# Side-chain substitutions in a minibinder against a TrkA family protein

The surface covered by the binder was a mostly helical face of a TrkA family potassium uptake protein from a Dehalococcoidia bacterium. It combined exposed leucines, methionine and isoleucine with polar and acidic side chains.

Target sequence: MVLTDRPILGPKHILIVGSGELGATTAKALVDQGNTVHVLDRTPGAFDRLPSGAVEEQRIIPVVGDGTSHDDLVRAGIREVDVFMSTMRNDSDNILSAQVAKHEFNVDVVVCRVDDPDLQSMYEELGLITIGATSLLVEVAVQTATA

Starting binder, 88 residues: MTKIERRVRRFAAQMSDDALVDRLFDAFVRLIRPYGRLSRRIRRLRPRMTRDQRRQMIALLLLAINSEPEERERYIARARALLAEVEA

Folding the sequences together gives this model.
Amino acid sequence: MVLTDRPILGPKHILIVGSGELGATTAKALVDQGNTVHVLDRTPGAFDRLPSGAVEEQRIIPVVGDGTSHDDLVRAGIREVDVFMSTMRNDSDNILSAQVAKHEFNVDVVVCRVDDPDLQSMYEELGLITIGATSLLVEVAVQTATA
Amino acid sequence: MTKIERRVRRFAAQMSDDALVDRLFDAFVRLIRPYGRLSRRIRRLRPRMTRDQRRQMIALLLLAINSEPEERERYIARARALLAEVEA
């Protein structure tokens, strides 16, 4: 018997830490694909960036808390997610929360924002998936220019 | 010392926020649970560690947590050596 993707076309449960521009934009894109998204941020006002309809319909679930706090991560649902993303402004905060997600909670896919290119390279050598706005733009630009 | 060790040590050394250093320290000590005696010893000796030694420990634990078993044991051994320095 094959499992059916009932109401979610991408049936992932996702926790995003950070509701800044990157986190909120990513949450919108993921919920538009049919996923359930929890967004954790220390600052309630950061949730103003989230699409109000998705929040009202509980497709995006905002949680106030600290993404580097074990207890706050649990309260945000980290034990039940398939994907974790740390998108805070501080690279060390992102590394801390991603290490906890990967090694303590065994989340299947852990993505860590690291903006400093040297730290990003360091983290990738440790076998972790990273994103960085500058390096991504450079990669796309070079790929486009030399296609 | 390998290239990755130097980079991880630089990362740990450049952290200016002591509260974040403490949170990383506590989390990484928790993440090495299979080394129960080591984690207990690290917690016991923490108050005697200098700020530089705490950052060195963070670097070693980050490397250990993310390494294959053979390389992990090398970093664990160096963490034990650091604790011996603290006790001396």

All structures were computed, and every statement about binding is a prediction from a modelled interface, not a measurement.

At the start, binder helix 1 lay against target L119, M122, E125 and L126. Helix 2 ran from target S92 and D93 past L96 to E104, while helix 4 met target Q99, H103 and L126. Each mutant was made from, and compared with, the current lead, initially the starting binder. All substitutions were in the binder.

## R30Y + L31D

Predicted binding was far weaker with R30Y + L31D. In helix 2, R30 had formed a salt bridge with target E104, and L31 had rested against target Q99, H103 and E104. The mutant could not be placed reliably, so its contacts were unknown. Losing a positive charge and adding a negative one near E104 may have been unfavorable, but the two effects could not be separated.

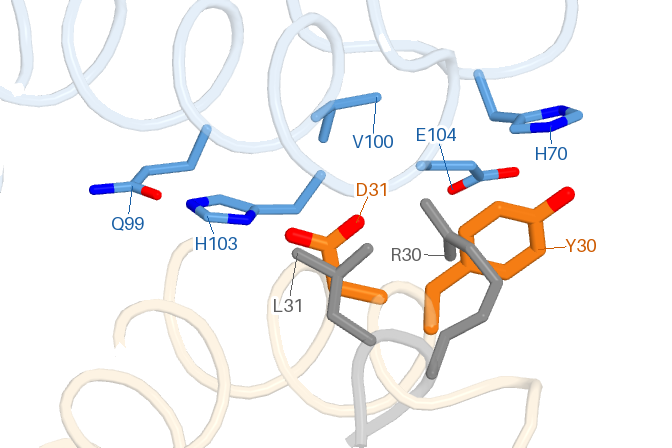
R30Y + L31D near target H103 and E104, with old side chains in gray, new ones in orange and target residues in blue. Each close-up shows one of several predicted models, with close polar atoms joined by dashes; only those that persist from model to model count as bonds in the text.

## R7K

With R7K, the modelled interaction got much stronger. Lysine kept the helix 1 arginine's hydrogen bond to target S121, contact with M122 and salt bridge to E125, and it also settled against the E125 side chain. The slimmer cation may have fitted more closely, although this modest change hardly explained so large a gain. The mutant became the current lead.

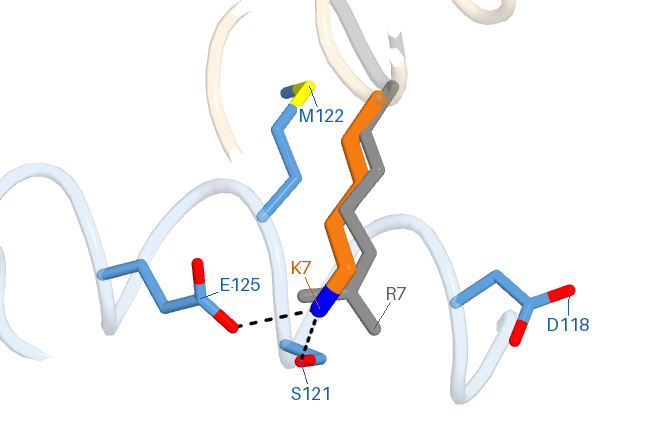
R7K with target S121, M122 and E125.

## F11L

Computed binding fell sharply with F11L. The phenylalanine in helix 1 had spanned target S92, I95, L119 and M122, whereas leucine reached only L119 and M122. Other contacts loosened too, including binder I4 with target M122 and binder L62 with target L126. Hydrophobicity alone was apparently insufficient without the ring's reach.

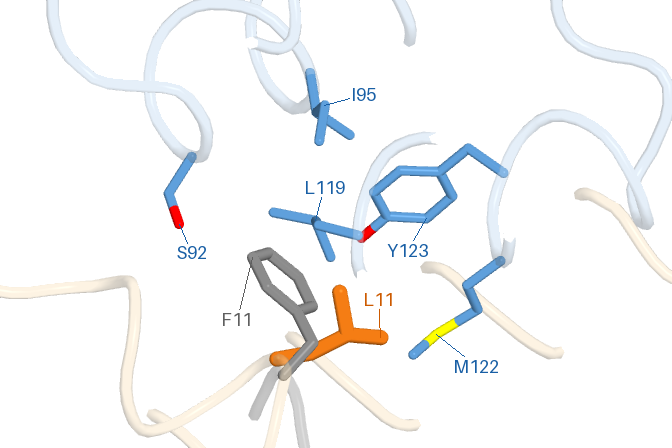
F11L among target S92, I95, L119 and M122.

## I4W + I65H

The I4W + I65H mutant was a much poorer predicted binder. In the current lead, I4 in helix 1 lay across target M122, E125 and L126, and I65 in helix 4 touched target H103. No dependable arrangement emerged for the mutant. Tryptophan's bulk or histidine's polarity could have been responsible.

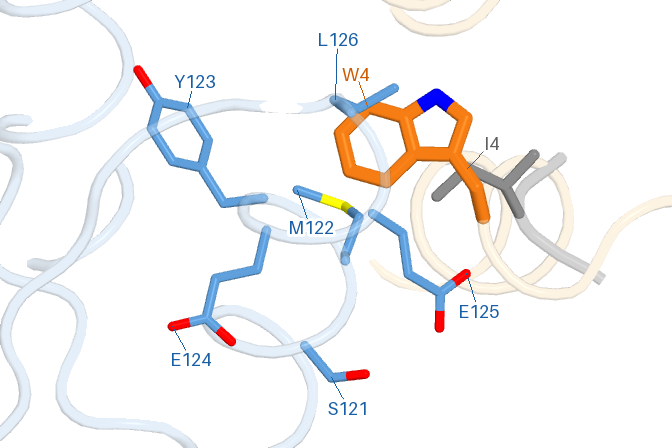
I4W, overlaid on the earlier design's pose, near target M122, E125 and L126.

## L24F + R51K

L24F + R51K was predicted to be advantageous. In helix 2, leucine had touched only target L96, but phenylalanine extended to S92 and I95 as well. Binder R30 also gained contact with target H70. Position 51 in helix 4 had no lasting target contact with either side chain, making the ring's wider coverage the likelier explanation. Both substitutions were carried forward.

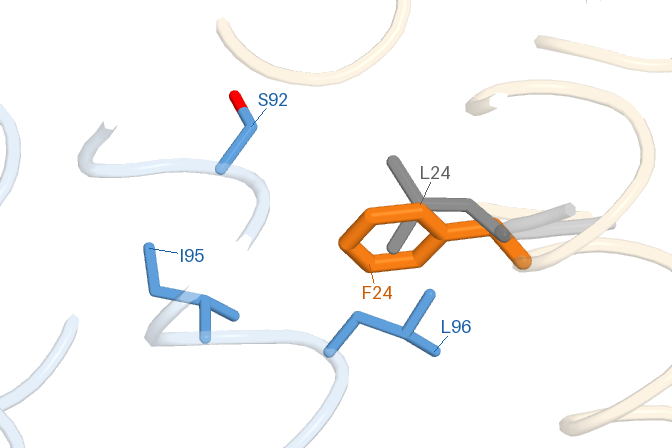
L24F beside target S92, I95 and L96.

## S39Q + I65M

Computed binding went up with S39Q + I65M. Position 39 in helix 3 stayed clear of the target, while methionine, like isoleucine, leaned on target H103. Binder I4 gained contact with target E125 and binder V8 with target L126, while binder F11 and R30 lost target S92 and H70, respectively. Flexible methionine may have let the binder settle differently, but neither substitution was tested alone. This mutant became the current lead.

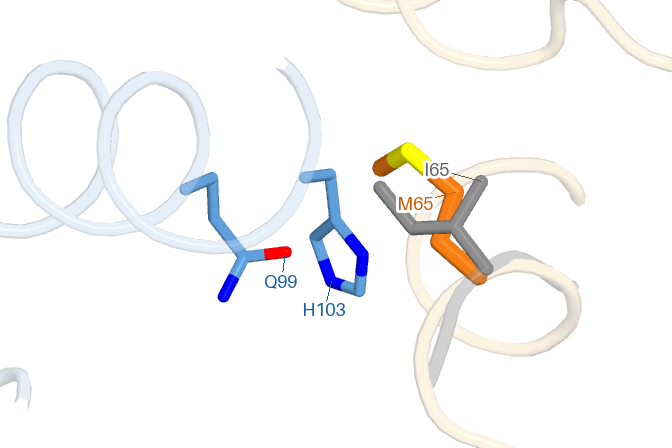
I65M near target Q99 and H103.

## L31K

L31K was predicted to be severely damaging. Leucine had contacted target H103 and E104, whereas lysine kept only H103 and formed no salt bridge with the nearby glutamate. Binder V8 lost target L126, although binder F11 regained target S92. Together with the earlier aspartate mutant, this suggested that position 31 needed nonpolar packing and suited neither charge.

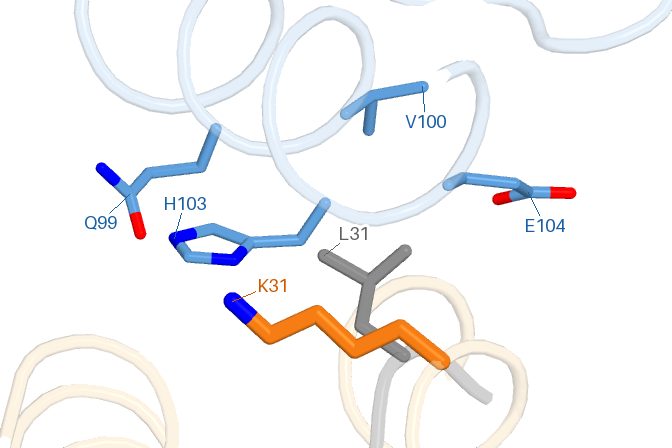
L31K near target H103 and E104.

## L20V + R23A

Predicted binding was essentially unchanged by L20V + R23A, and the current lead stayed. In helix 2, valine gave up leucine's contact with target S92. Alanine merely grazed target L96, losing arginine's hydrogen bond to target T68 and salt bridge to D93. However, R23 had also been close to the positively charged target R42, so relief of repulsion may have offset those losses.

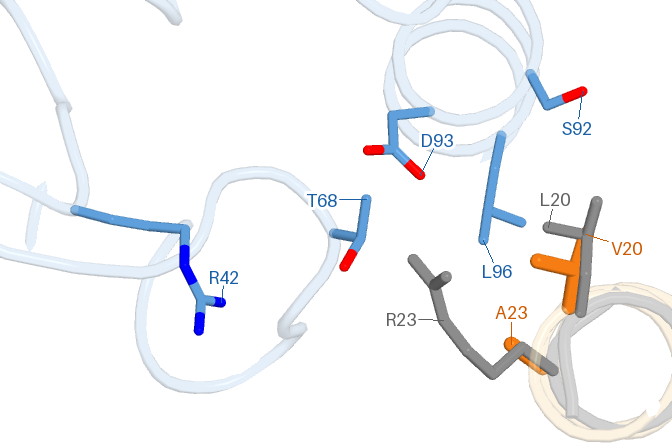
L20V + R23A near target R42, T68, S92, D93 and L96.

## F24L

The modelled interaction got weaker when F24L restored the original leucine. Position 24 retained target L96 but lost S92 and I95. Binder F11 regained target S92, while binder V8 lost target L126 and binder R23 lost its hydrogen bond to target T68. This reversal isolated a benefit of phenylalanine, probably its broader nonpolar coverage.

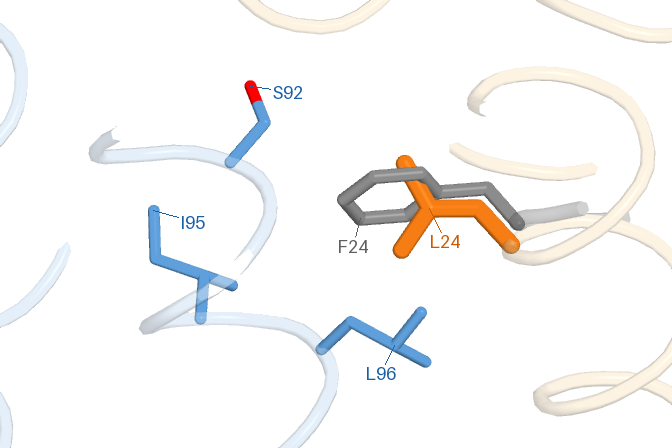
F24L beside target S92, I95 and L96.

## V8W

V8W was predicted to be tolerated, with no clear gain, and was not kept. Valine in helix 1 had touched target M122 and L126, and tryptophan added L119 and Y123. Meanwhile, binder I4 lost target L126, and binder K7 lost its hydrogen bond to target S121 and its packing against E125. The large ring seemed to gain contacts at its neighbors' expense.

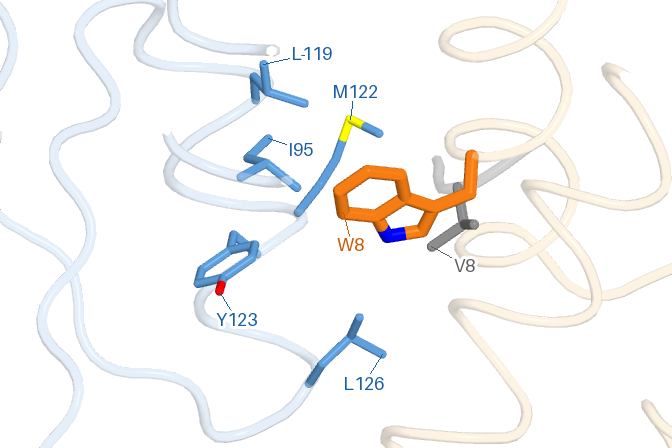
V8W among target L119, M122, Y123 and L126.

## R23F

Computed binding dropped steeply with R23F. Phenylalanine could not reproduce arginine's bonds to target T68 and D93, and the model found no convincing placement for the binder. Since the alanine mutant had lost those bonds without a net penalty, a rigid, bulky ring in polar surroundings was the more plausible problem.

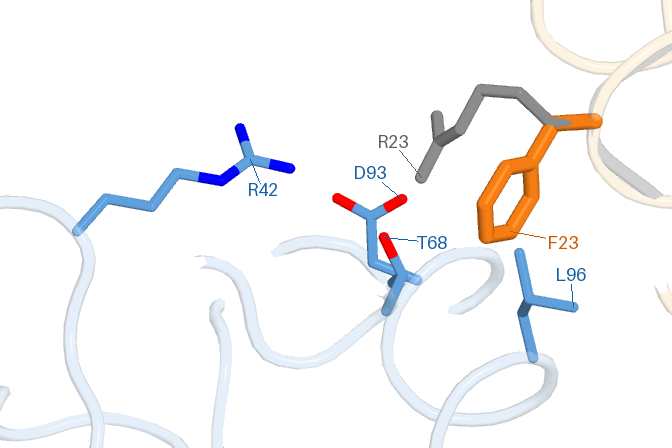
R23F, overlaid on the earlier design's pose, near target R42, T68, D93 and L96.

## I4V + A27I

I4V + A27I left predicted binding about level, so neither substitution was adopted. Valine kept target E125 and L126 but no longer reached M122. In helix 2, isoleucine contacted target T68 and L96, where alanine had only brushed L96, and binder K3 picked up target E125. Gains and losses may have cancelled, or each substitution may have mattered little.

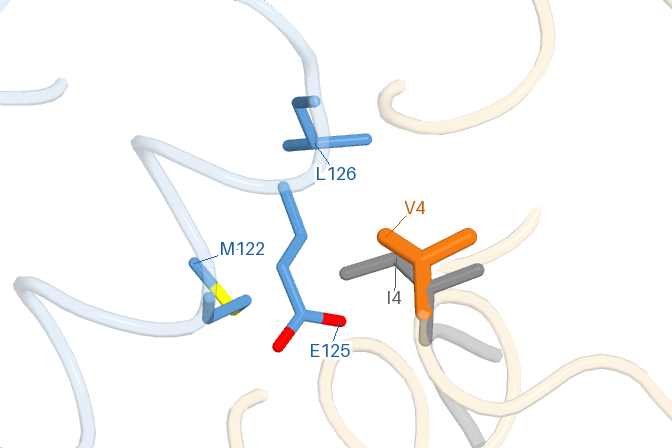
I4V beside target M122, E125 and L126.

## L20Y + R23L

The L20Y + R23L mutant was a poorer predicted binder. Tyrosine exchanged leucine's contact with target S92 for hydrogen bonds to N90 and D93, also lying against D93. Leucine at position 23 met target L96 in place of arginine's polar partners. The new hydrogen bonds may not have repaid the cost of shielding D93 from water without a countercharge, though neither substitution could be singled out.

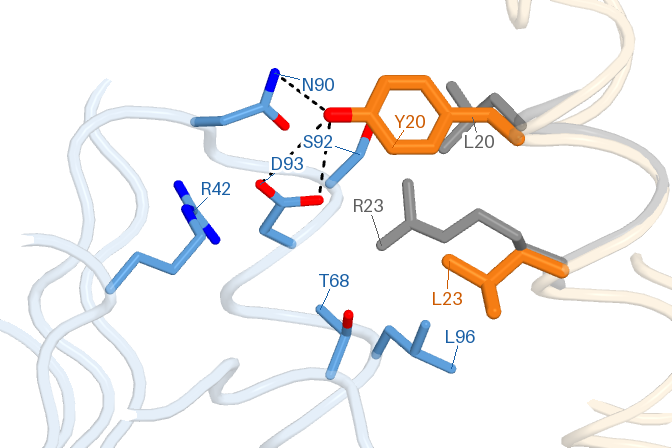
L20Y + R23L near target T68, N90, S92, D93 and L96.

## F11Y + R30L

With F11Y + R30L, the modelled interaction became far weaker. Tyrosine retained target L119 and M122 but lost I95, and leucine at position 30 lost the salt bridge and all contact with target E104. Binder L62 and N66 let go of target Q99, with L62 gaining target Y123, and binder K7 lost its hydrogen bond to target S121. A hydroxyl on a nonpolar patch and a missing charge pair were both plausible causes.

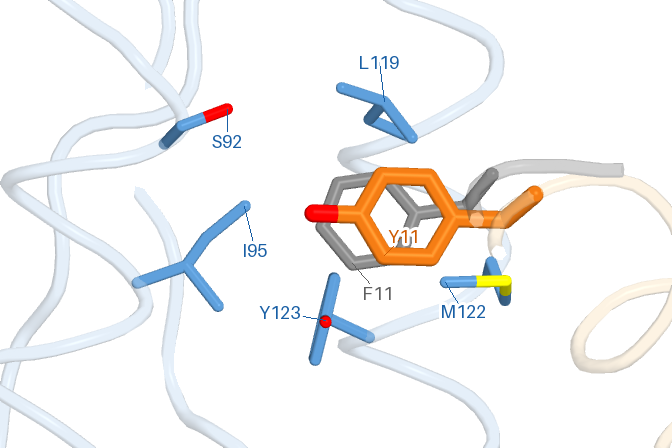
F11Y among target I95, L119 and M122.

## L63S

Predicted binding was much weaker with L63S. This helix 4 leucine had only skimmed target L126, and serine made no persistent target contact. So small a loss did not explain the result. Leucine may have supported the binder's own helix packing, which a small polar residue would do poorly.

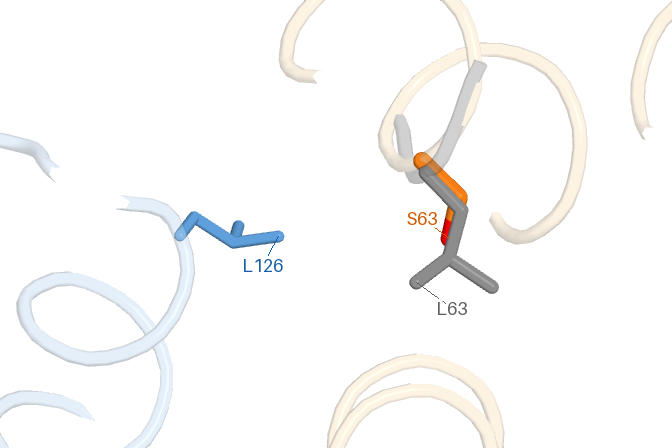
L63S near target L126.

## F24V + L62N

F24V + L62N was predicted to be highly damaging. F24 had covered target S92, I95 and L96, while L62 in helix 4 had lain against target Q99 and L126. The mutant's position on the target was too uncertain to assign contacts. Shrinking one hydrophobic side chain and making another polar probably undermined the interface, in unknown proportions.

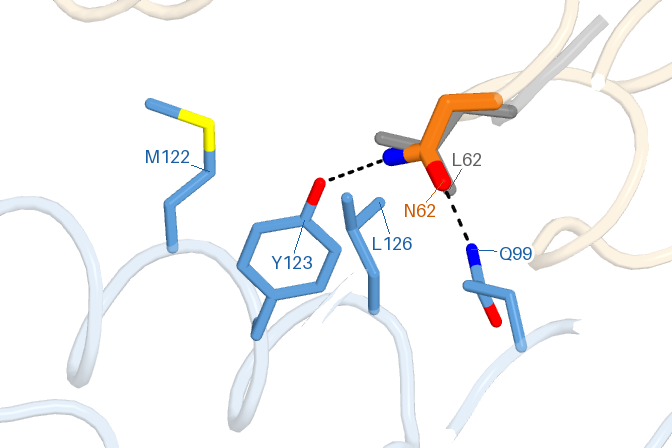
L62N near target Q99, M122 and L126.

## K7V + L63V

Computed binding went down markedly with K7V + L63V. Valine at position 7 kept target M122 but lost the hydrogen bond to S121 and the salt bridge to E125. Position 63 still only skimmed target L126. Binder I4 and V8 lost L126, and I4 also lost E125, while binder R10 gained a salt bridge to target D116 and contact with D118. Losing lysine's polar bonds, leucine's possible structural support, or both could have accounted for the decline.

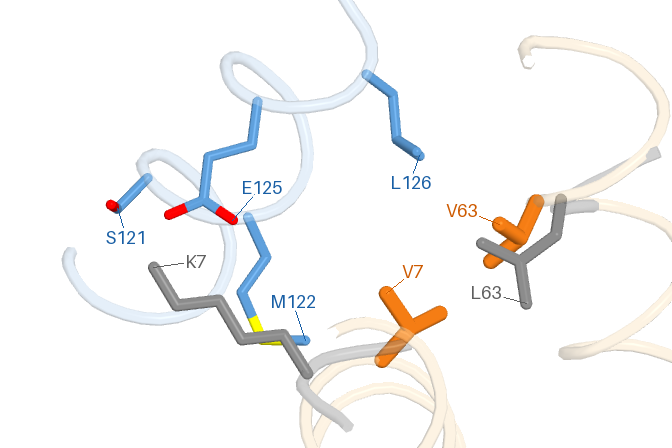
K7V + L63V near target S121, M122, E125 and L126.

## The final design

The best design carried R7K + L24F + S39Q + R51K + I65M. It was a far better predicted binder than the starting sequence, and its interface was modelled with confidence.

Final sequence: MTKIERKVRRFAAQMSDDALVDRFFDAFVRLIRPYGRLQRRIRRLRPRMTKDQRRQMIALLLLAMNSEPEERERYIARARALLAEVEA

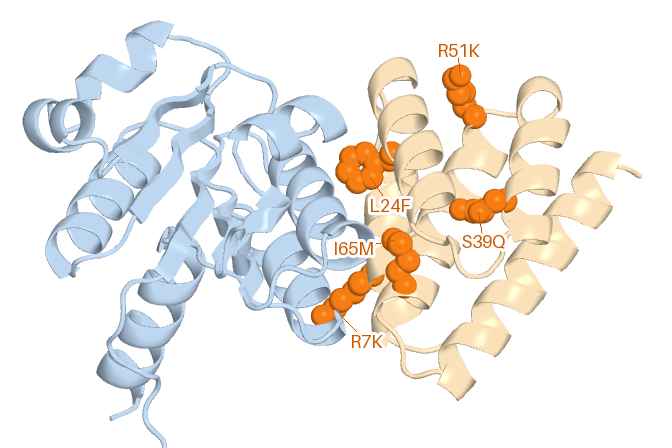
The final complex, with the target in pale blue, the binder in pale orange and side chains that differ from the start as orange spheres.

## What the predictions favored on this target

The predictions favored a hydrophobic center, with phenylalanine at binder position 11 against target I95, L119 and M122, and another at position 24 over target S92, I95 and L96. Leucine was a poorer choice at both. Leucine was favored at position 31, beside target H103 and E104, and at position 63, possibly for structural support.

At the edge, binder position 7 favored lysine over arginine for engaging target S121 and E125. Paired substitutions gave less certain support for keeping a positive charge at position 30 near target E104, leucine at 62 against target Q99 and L126, and methionine at 65 against target H103. Binder F28, R33 and N66 also contacted the target but were never varied.

The changes to avoid were a charge at binder position 31, a bulky aromatic at 23, and smaller side chains at 11, 24 or 63. Extra contacts alone were not enough, since the larger side chains tried at positions 8, 20 and 27 made new ones without their mutants improving predicted binding.